A leucine on a helix, with two methionines close by, marks the middle of the site on this target, the ribosomal processing cysteine protease Prp from Bacillota. The binder is a 64-residue minibinder with two helices. Every structure and binding outcome here comes from computation, and none from measurement.

Target sequence: MTKAVFWIENGEYIGFEISGHTGNNIIGKDIVCAAISAMTMLTVNTICDVYKQRANTSIDDSRASVSFKLKSRNKGSLGLIRGFYNELAALKEDYPENIDIRAEEILRKGVE

Starting binder: MKFKFEISDENYEDALALMESQLEDIYNRYKSDPDFSDEDKKKIKKLLDKILDRFIEILEEAKQ

Structure prediction before any mutation:
């Protein structure tokens, strides 16, 4: 039902895309959607409004999806995205049929 | 210094206040939704409380 893909660059979580029924919409129809929407809003709004970091944000209402990728970074923002991934993974343990979560490396730059 | 390198206690308090406010708003919308049972609303509240606790830990880890 909900698919979450997190992007990793050089060992750091720098963004994500969440798609499915609710994305960033808090009017989801089940408790899993409510939890995911809450975590997404906490992550995005703290990064942008408190940590003042720049990011590319895209919302596609037809796919019920949200995409968020950092353009500037600080320790707090990176930690929040990693924490969001960890909490979604924990939520999947309780709702394995509702959540598909993955992390993907987006670069081969680290050939060291 | 040209800019701050650390998260101050004030920034932490601002982040916490924002998170608490957002979770309360989310809960209130589900609390008033007739499509959710009373049992589901209890589950949502418990999940949101747990989420807040975990995100507080993330904020604590981000402090310099």
């Amino acid at each position: 039902m909900t698919k979450a893909v997190f992007w990793i660059e050089n060992g750091e979580y720098i963004g994500f895309e969440i798609s499915g029924h609710t994305g960033n919409n808090i009017i989801g129809k089940d408790i899993v959607c409510a939890a995911i929407s809450a975590m997404t809003m906490l992550t995005v709004n703290t990064i942008c409004d408190v940590y003042k970091q720049r990011a590319n944000t895209s919302i596609d209402d037809s796919r019920a999806s949200v995409s968020f990728k950092l353009k500037s970074r600080n320790k707090g923002s990176l930690g929040l995205i990693r924490g969001f991934y960890n909490e979604l993974a924990a939520l999947k343990e309780d709702y394995p049929e509702n959540i598909d979560i993955r992390a993907e490396e987006i670069l081969r730059k680290g050939v060291e | 210094m040209k800019f701050k390198f650390e998260i101050s206690d004030e920034n932490y308090e601002d982040a916490l206040a924002l998170m608490e406010s957002q979770l309360e708003d989310i809960y209130n919308r589900y609390k008033s939704d007739p499509d959710f049972s009373d049992e589901d609303k209890k589950k949502i509240k418990k999940l949101l409380d747990k989420i807040l606790d975990r995100f507080i830990e993330i904020l604590e880890e981000a402090k310099q």

Substitutions are always in the binder. Each variant is compared with the working design, the best so far.

## Variant 1

Do A15G, D35L and F55M strengthen binding? Prediction: no, it gets far weaker.

No reliable complex emerges, so only the old contacts offer clues. Ala15 touches the target's Val50, Asp35 pairs with its Lys29, and Phe55 fills a hydrophobic patch formed by its Met39, Leu42, Leu80 and Phe84. Losing that ring could hurt, as could a helix-loosening glycine.

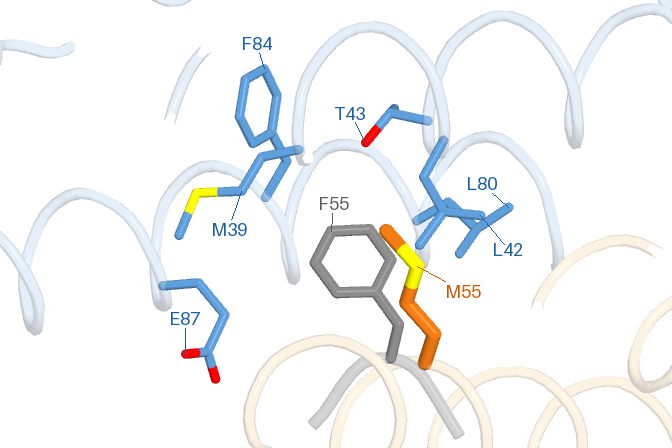
F55M beside target Met39, Leu42, Leu80 and Phe84, with the old side chain gray, the new one orange and the target's residues blue. Throughout, dashed lines are the polar contacts of just the one model drawn; the text counts only contacts that most of the models share.

## Variant 2

Imagine the binder with L48W and I58M. How would its affinity compare? Prediction: much lower.

Again the model finds no dependable placement. Leu48 only grazes the target's Ala38, while Ile58 rests on its Leu80 and Gly83. Either replacement might fit poorly, with the bulky tryptophan a plausible suspect.

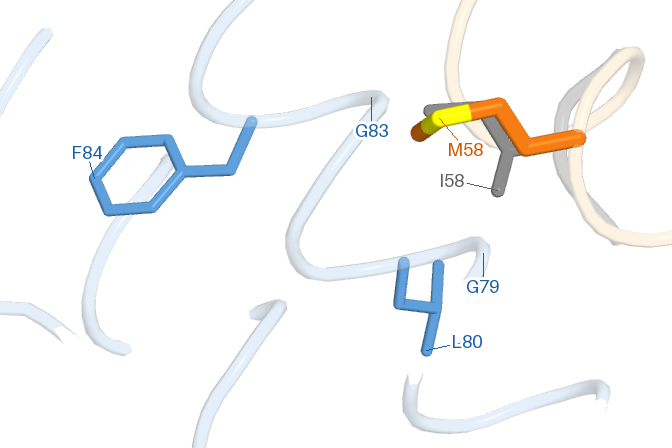
I58M near target Gly79, Leu80 and Gly83.

## Variant 3

True or false: I7D, M19L and D35E make a weaker binder. Prediction: true.

Leu19 keeps the target's Leu42 but, unlike methionine, misses its Thr46. Glu35 drops the salt bridge to target Lys29, and position 7 has no lasting contact either way. The binder's Tyr30 also loses a hydrogen bond, so the cost may be spread around.

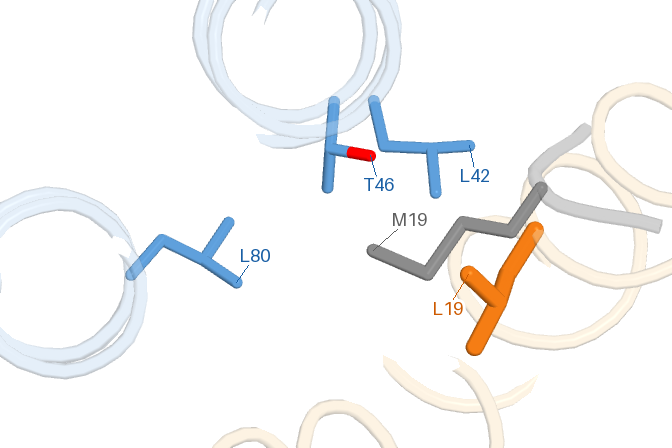
M19L beside target Leu42 and Thr46.

## Variant 4

Where does the variant with M19Q and L23I stand? Prediction: far ahead of the working design.

On the first helix, Gln19 lies against the target's Leu42 as methionine did, and its amide now hydrogen-bonds to the target's Thr46. Ile23 preserves the old leucine's contact with that same Leu42. Matching a hydroxyl with a polar partner may explain the gain, though neither substitution is tested alone. Both carry forward.

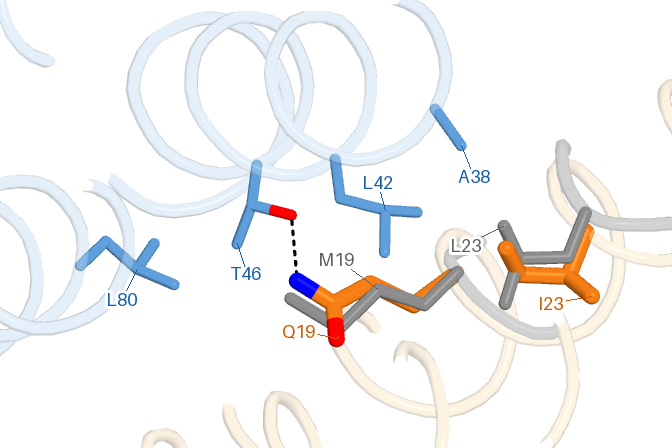
M19Q and L23I beside target Leu42 and Thr46.

## Variant 5

Do F3N, R54K and I58T strengthen binding? Prediction: no, it stays about the same.

Lys54 still touches the target's Glu87 but lacks arginine's salt bridge. Thr58 keeps target Leu80 and trades Gly83 for Gly79, while position 3 stays off the interface. The bridge appears dispensable. The working design is unchanged.

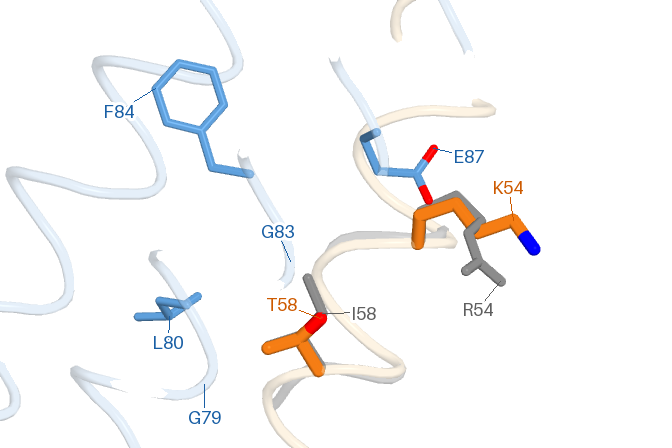
I58T and R54K near target Gly79, Leu80, Gly83 and Glu87.

## Variant 6

Suppose the binder gains D40W, L47E and Q64Y. How would its affinity compare? Prediction: much lower.

The complex cannot be modelled with confidence. Leu47 normally nestles among the target's Ile31, Ala35 and Leu91, where a charged glutamate would probably be costly. Asp40 hardly meets the target and Gln64 bonds to its Lys75 through backbone, but their replacements could also contribute.

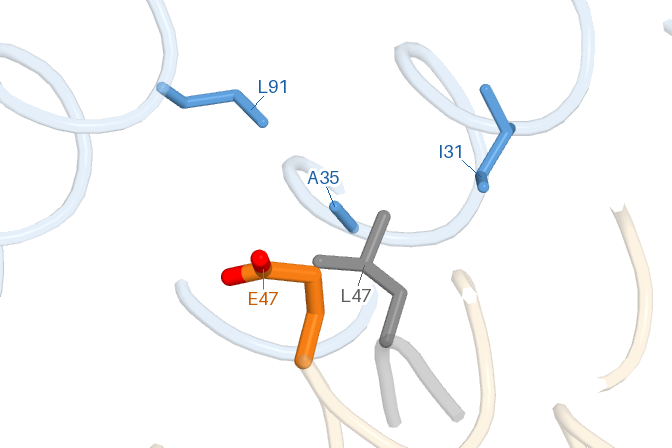
L47E among target Ile31, Ala35 and Leu91.

## Variant 7

True or false: E6K, N11E and Q22I weaken binding. Prediction: false, it becomes stronger.

In the working design, Gln22 contacts only the target's Asn45. Ile22 adds its Met41 and Leu42, nonpolar neighbours that suit isoleucine. Glu11 picks up target Tyr51, while Lys6 makes no lasting contact. Broader packing plausibly helps, and all three substitutions are kept.

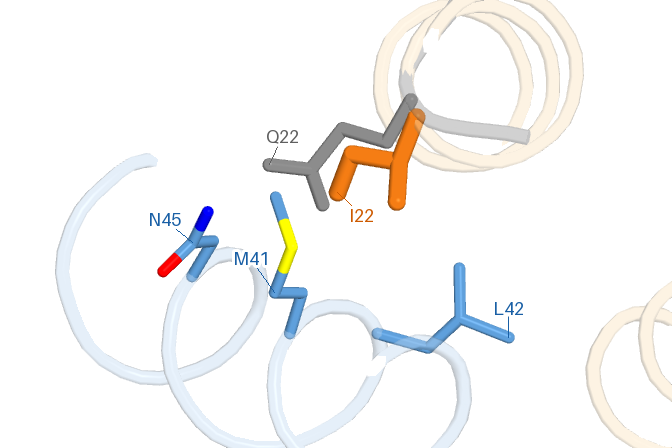
Q22I against target Met41, Leu42 and Asn45.

## Variant 8

Where do K4Y, F5K and D35E leave the binder? Prediction: ahead of the working design.

Lys4 had no settled partner. Tyr4 hydrogen-bonds to the target's Glu12 and lies against its Arg73, Asn74, Lys75 and Leu78. Lys5 forms a backbone-to-backbone hydrogen bond with that Lys75, which phenylalanine only brushed. Glu35 barely reaches the target. The N-terminal loop seems to have found an anchor, and all three substitutions carry forward.

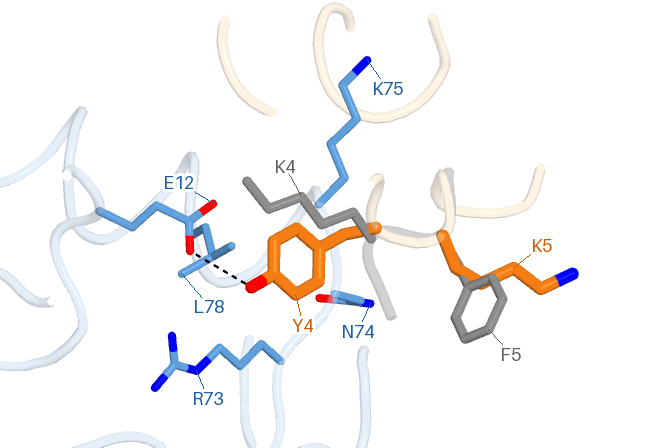
K4Y and F5K beside target Glu12, Arg73, Asn74, Lys75 and Leu78.

## Variant 9

Do K5Q, L18F and I22Y strengthen binding? Prediction: no, it gets weaker.

Gln5 retains the backbone bond. Phe18 adds the target's Leu42, and Tyr22 exchanges its Asn45 for Ala38. However, the binder's Glu11 and Asp14 leave target Val50, and Gln19 loses a hydrogen bond to the backbone of target Leu42. Two new rings may nudge the first helix out of place.

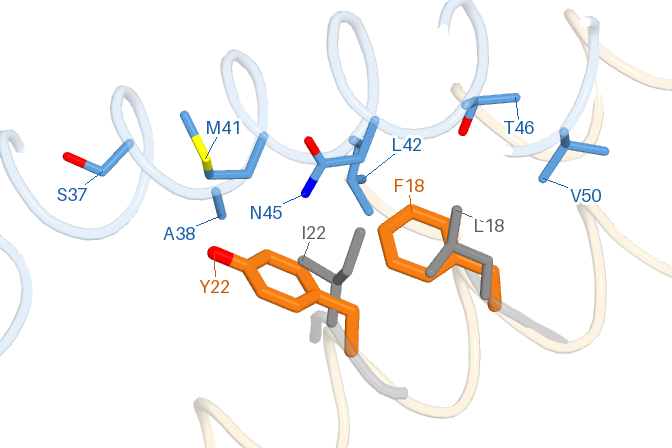
I22Y and L18F near target Ala38, Met41, Leu42 and Asn45.

## Variant 10

Imagine D14E and I58V together. How would affinity compare? Prediction: roughly unchanged.

Glu14 touches the target's Val50 just as aspartate does. The shorter Val58 keeps target Gly79 and Leu80 but misses Gly83. The binder's Tyr4 also loses its bond to target Glu12, suggesting that this bond is not essential. Neither substitution is kept.

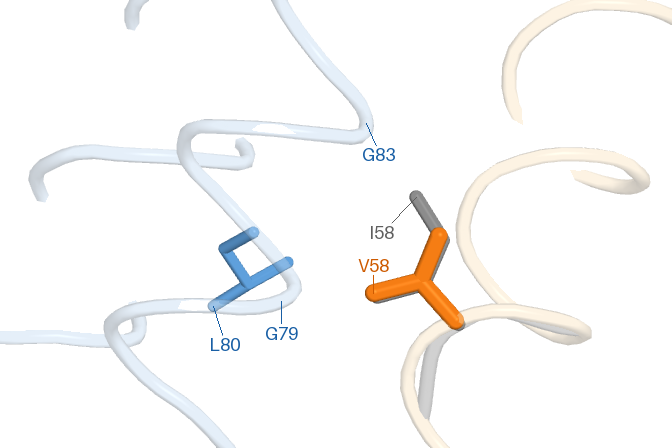
I58V near target Gly79, Leu80 and Gly83.

## Variant 11

True or false: K43R, R54T and Q64K weaken binding. Prediction: false, it barely shifts.

Thr54 cannot form arginine's salt bridge to the target's Glu87, but the binder's Lys50 takes over, perhaps compensating. Arg43 has less contact with target Ile31 than lysine, and position 64 remains marginal. The working design stands.

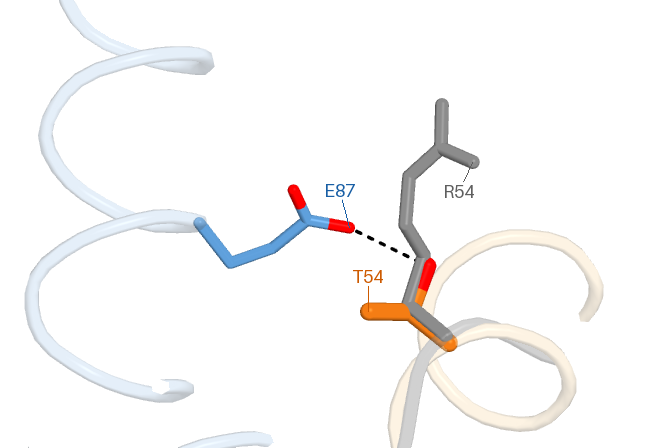
R54T beside target Glu87.

## Variant 12

Where does the variant with E11D, E35D and I58L stand? Prediction: level with the working design.

Asp11 keeps the target's Val50 and Tyr51. Asp35 restores the salt bridge to its Lys29 without evident benefit. Leu58 holds target Leu80 and Gly83 while losing Gly79, another sign of tolerance here. Nothing is carried forward.

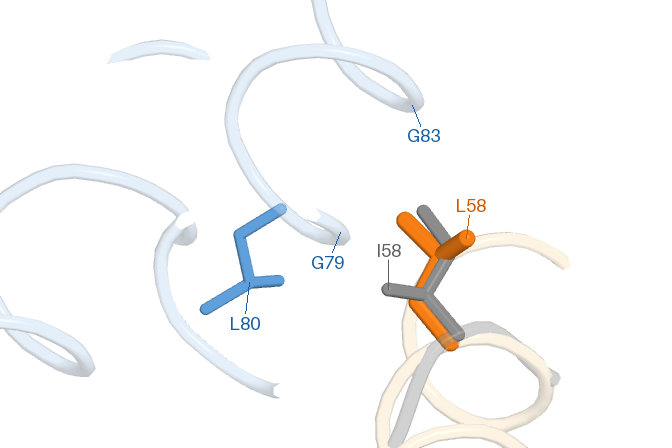
I58L near target Gly79, Leu80 and Gly83.

## Variant 13

Do I51M, F55I and A62W strengthen binding? Prediction: no, it gets far weaker.

The binder shifts on the target. Ile55 retains only target Leu42 and Leu80, while Met51 leaves Ala35 and reaches Phe84 and Glu87, which the old ring contacted. Trp62 meets the target's Tyr51 and its Asn74 to Gly76 stretch, and the binder's Lys5 loses its backbone bond. The new contacts apparently cannot replace the old fit.

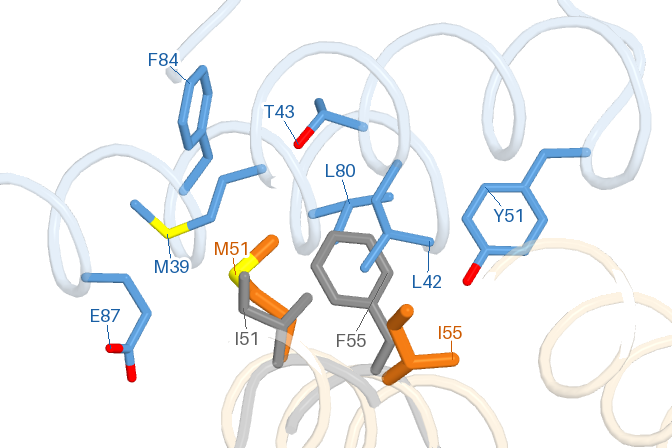
I51M and F55I near target Met39, Leu42, Leu80 and Phe84, with the old binder laid onto the new pose.

## Variant 14

Picture the binder with Y4A, I23A and L59Y. How would its affinity compare? Prediction: lower.

Ala4 keeps only the target's Asn74 and Lys75, and Ala23 no longer reaches its Leu42. The binder's Gln19 also loses both hydrogen bonds. Tyr59 settles against target Leu80, which leucine only skimmed, but that seems too little to offset the losses.

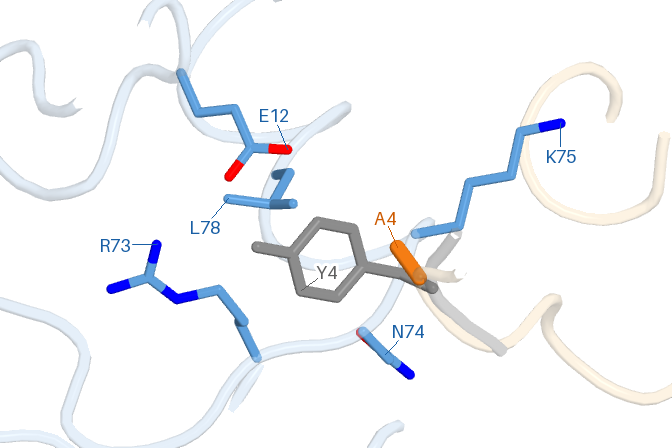
Y4A near target Glu12, Arg73, Asn74, Lys75 and Leu78.

## Variant 15

True or false: Y4W and L48W weaken binding. Prediction: true, and by a wide margin.

No trustworthy structure results. Tryptophan lacks the hydroxyl of Tyr4 and may not fit its niche. Yet L48W also features in variant 2, so crowding near the target's Ala34 and Ala38 could explain both outcomes.

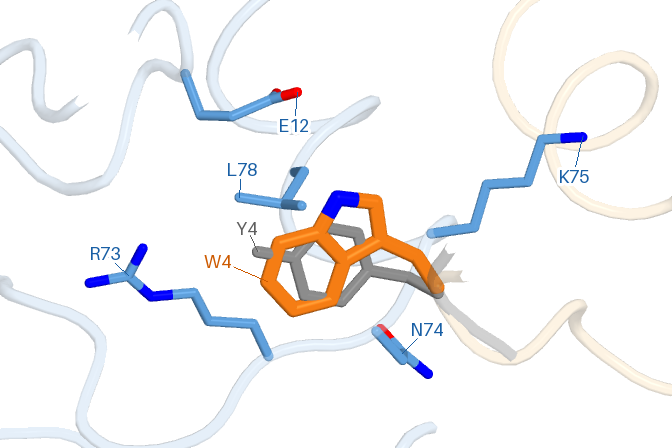
Y4W near target Glu12, Arg73, Lys75 and Leu78.

## Variant 16

Where do L18Y, I26W and E61Y leave the binder? Prediction: behind the working design.

Tyr18 gains a hydrogen bond to the target's Asp49, and Trp26 adds its Ser37 to Ala38 and Met41. Tyr61 replaces a backbone bond to target Lys75 with packing. Meanwhile, the binder's Glu11 and Asp14 lose target Val50. As in variant 9, extra bulk may unseat the first helix.

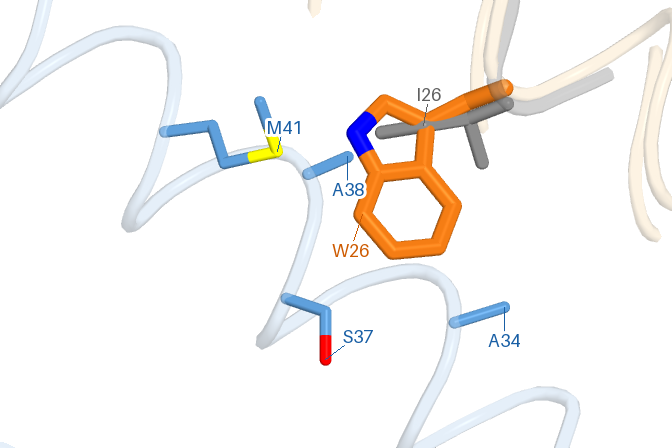
I26W beside target Ser37, Ala38 and Met41.

## What the target wants

The best design is variant 8, predicted to bind far better than the start. It combines K4Y, F5K, E6K, N11E, M19Q, Q22I, L23I and D35E.

Final binder: MKFYKKISDEEYEDALALQESIIEDIYNRYKSDPEFSDEDKKKIKKLLDKILDRFIEILEEAKQ

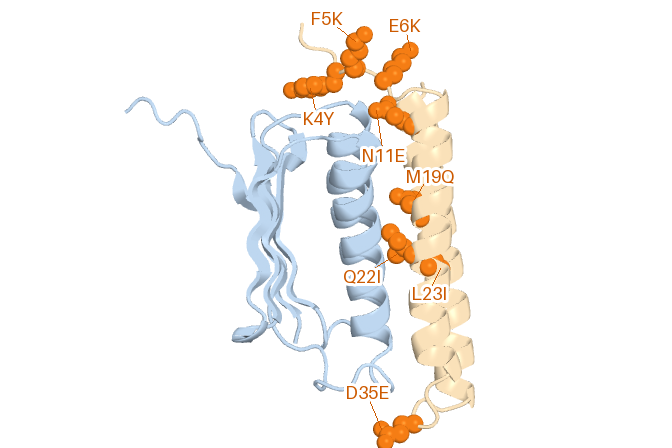
The final complex, with the target pale blue, the binder pale orange and side chains that differ from the start as orange spheres.

Because substitutions come in groups, lessons about single positions are inferences. The predictions favor a hydrophobic core around the target's Leu42, supplied by the binder's Ile22, Ile23 and aromatic Phe55, with Ile26, Leu47 and Ile51 covering nearby nonpolar surface. They also favor two polar features: the binder's Gln19 bonding to target Thr46, and a loop anchor with Tyr4 beside target Glu12 and residue 5 pairing with the backbone of target Lys75.

Binder position 58 accepts isoleucine, valine, leucine or threonine, and the salt bridges from positions 35 and 54 look optional. The predictions argue against tryptophan at 48, charge at 47, losing the ring at 55, trimming 4 and 23 to alanine, and crowding 18, 22 and 26 with aromatic rings.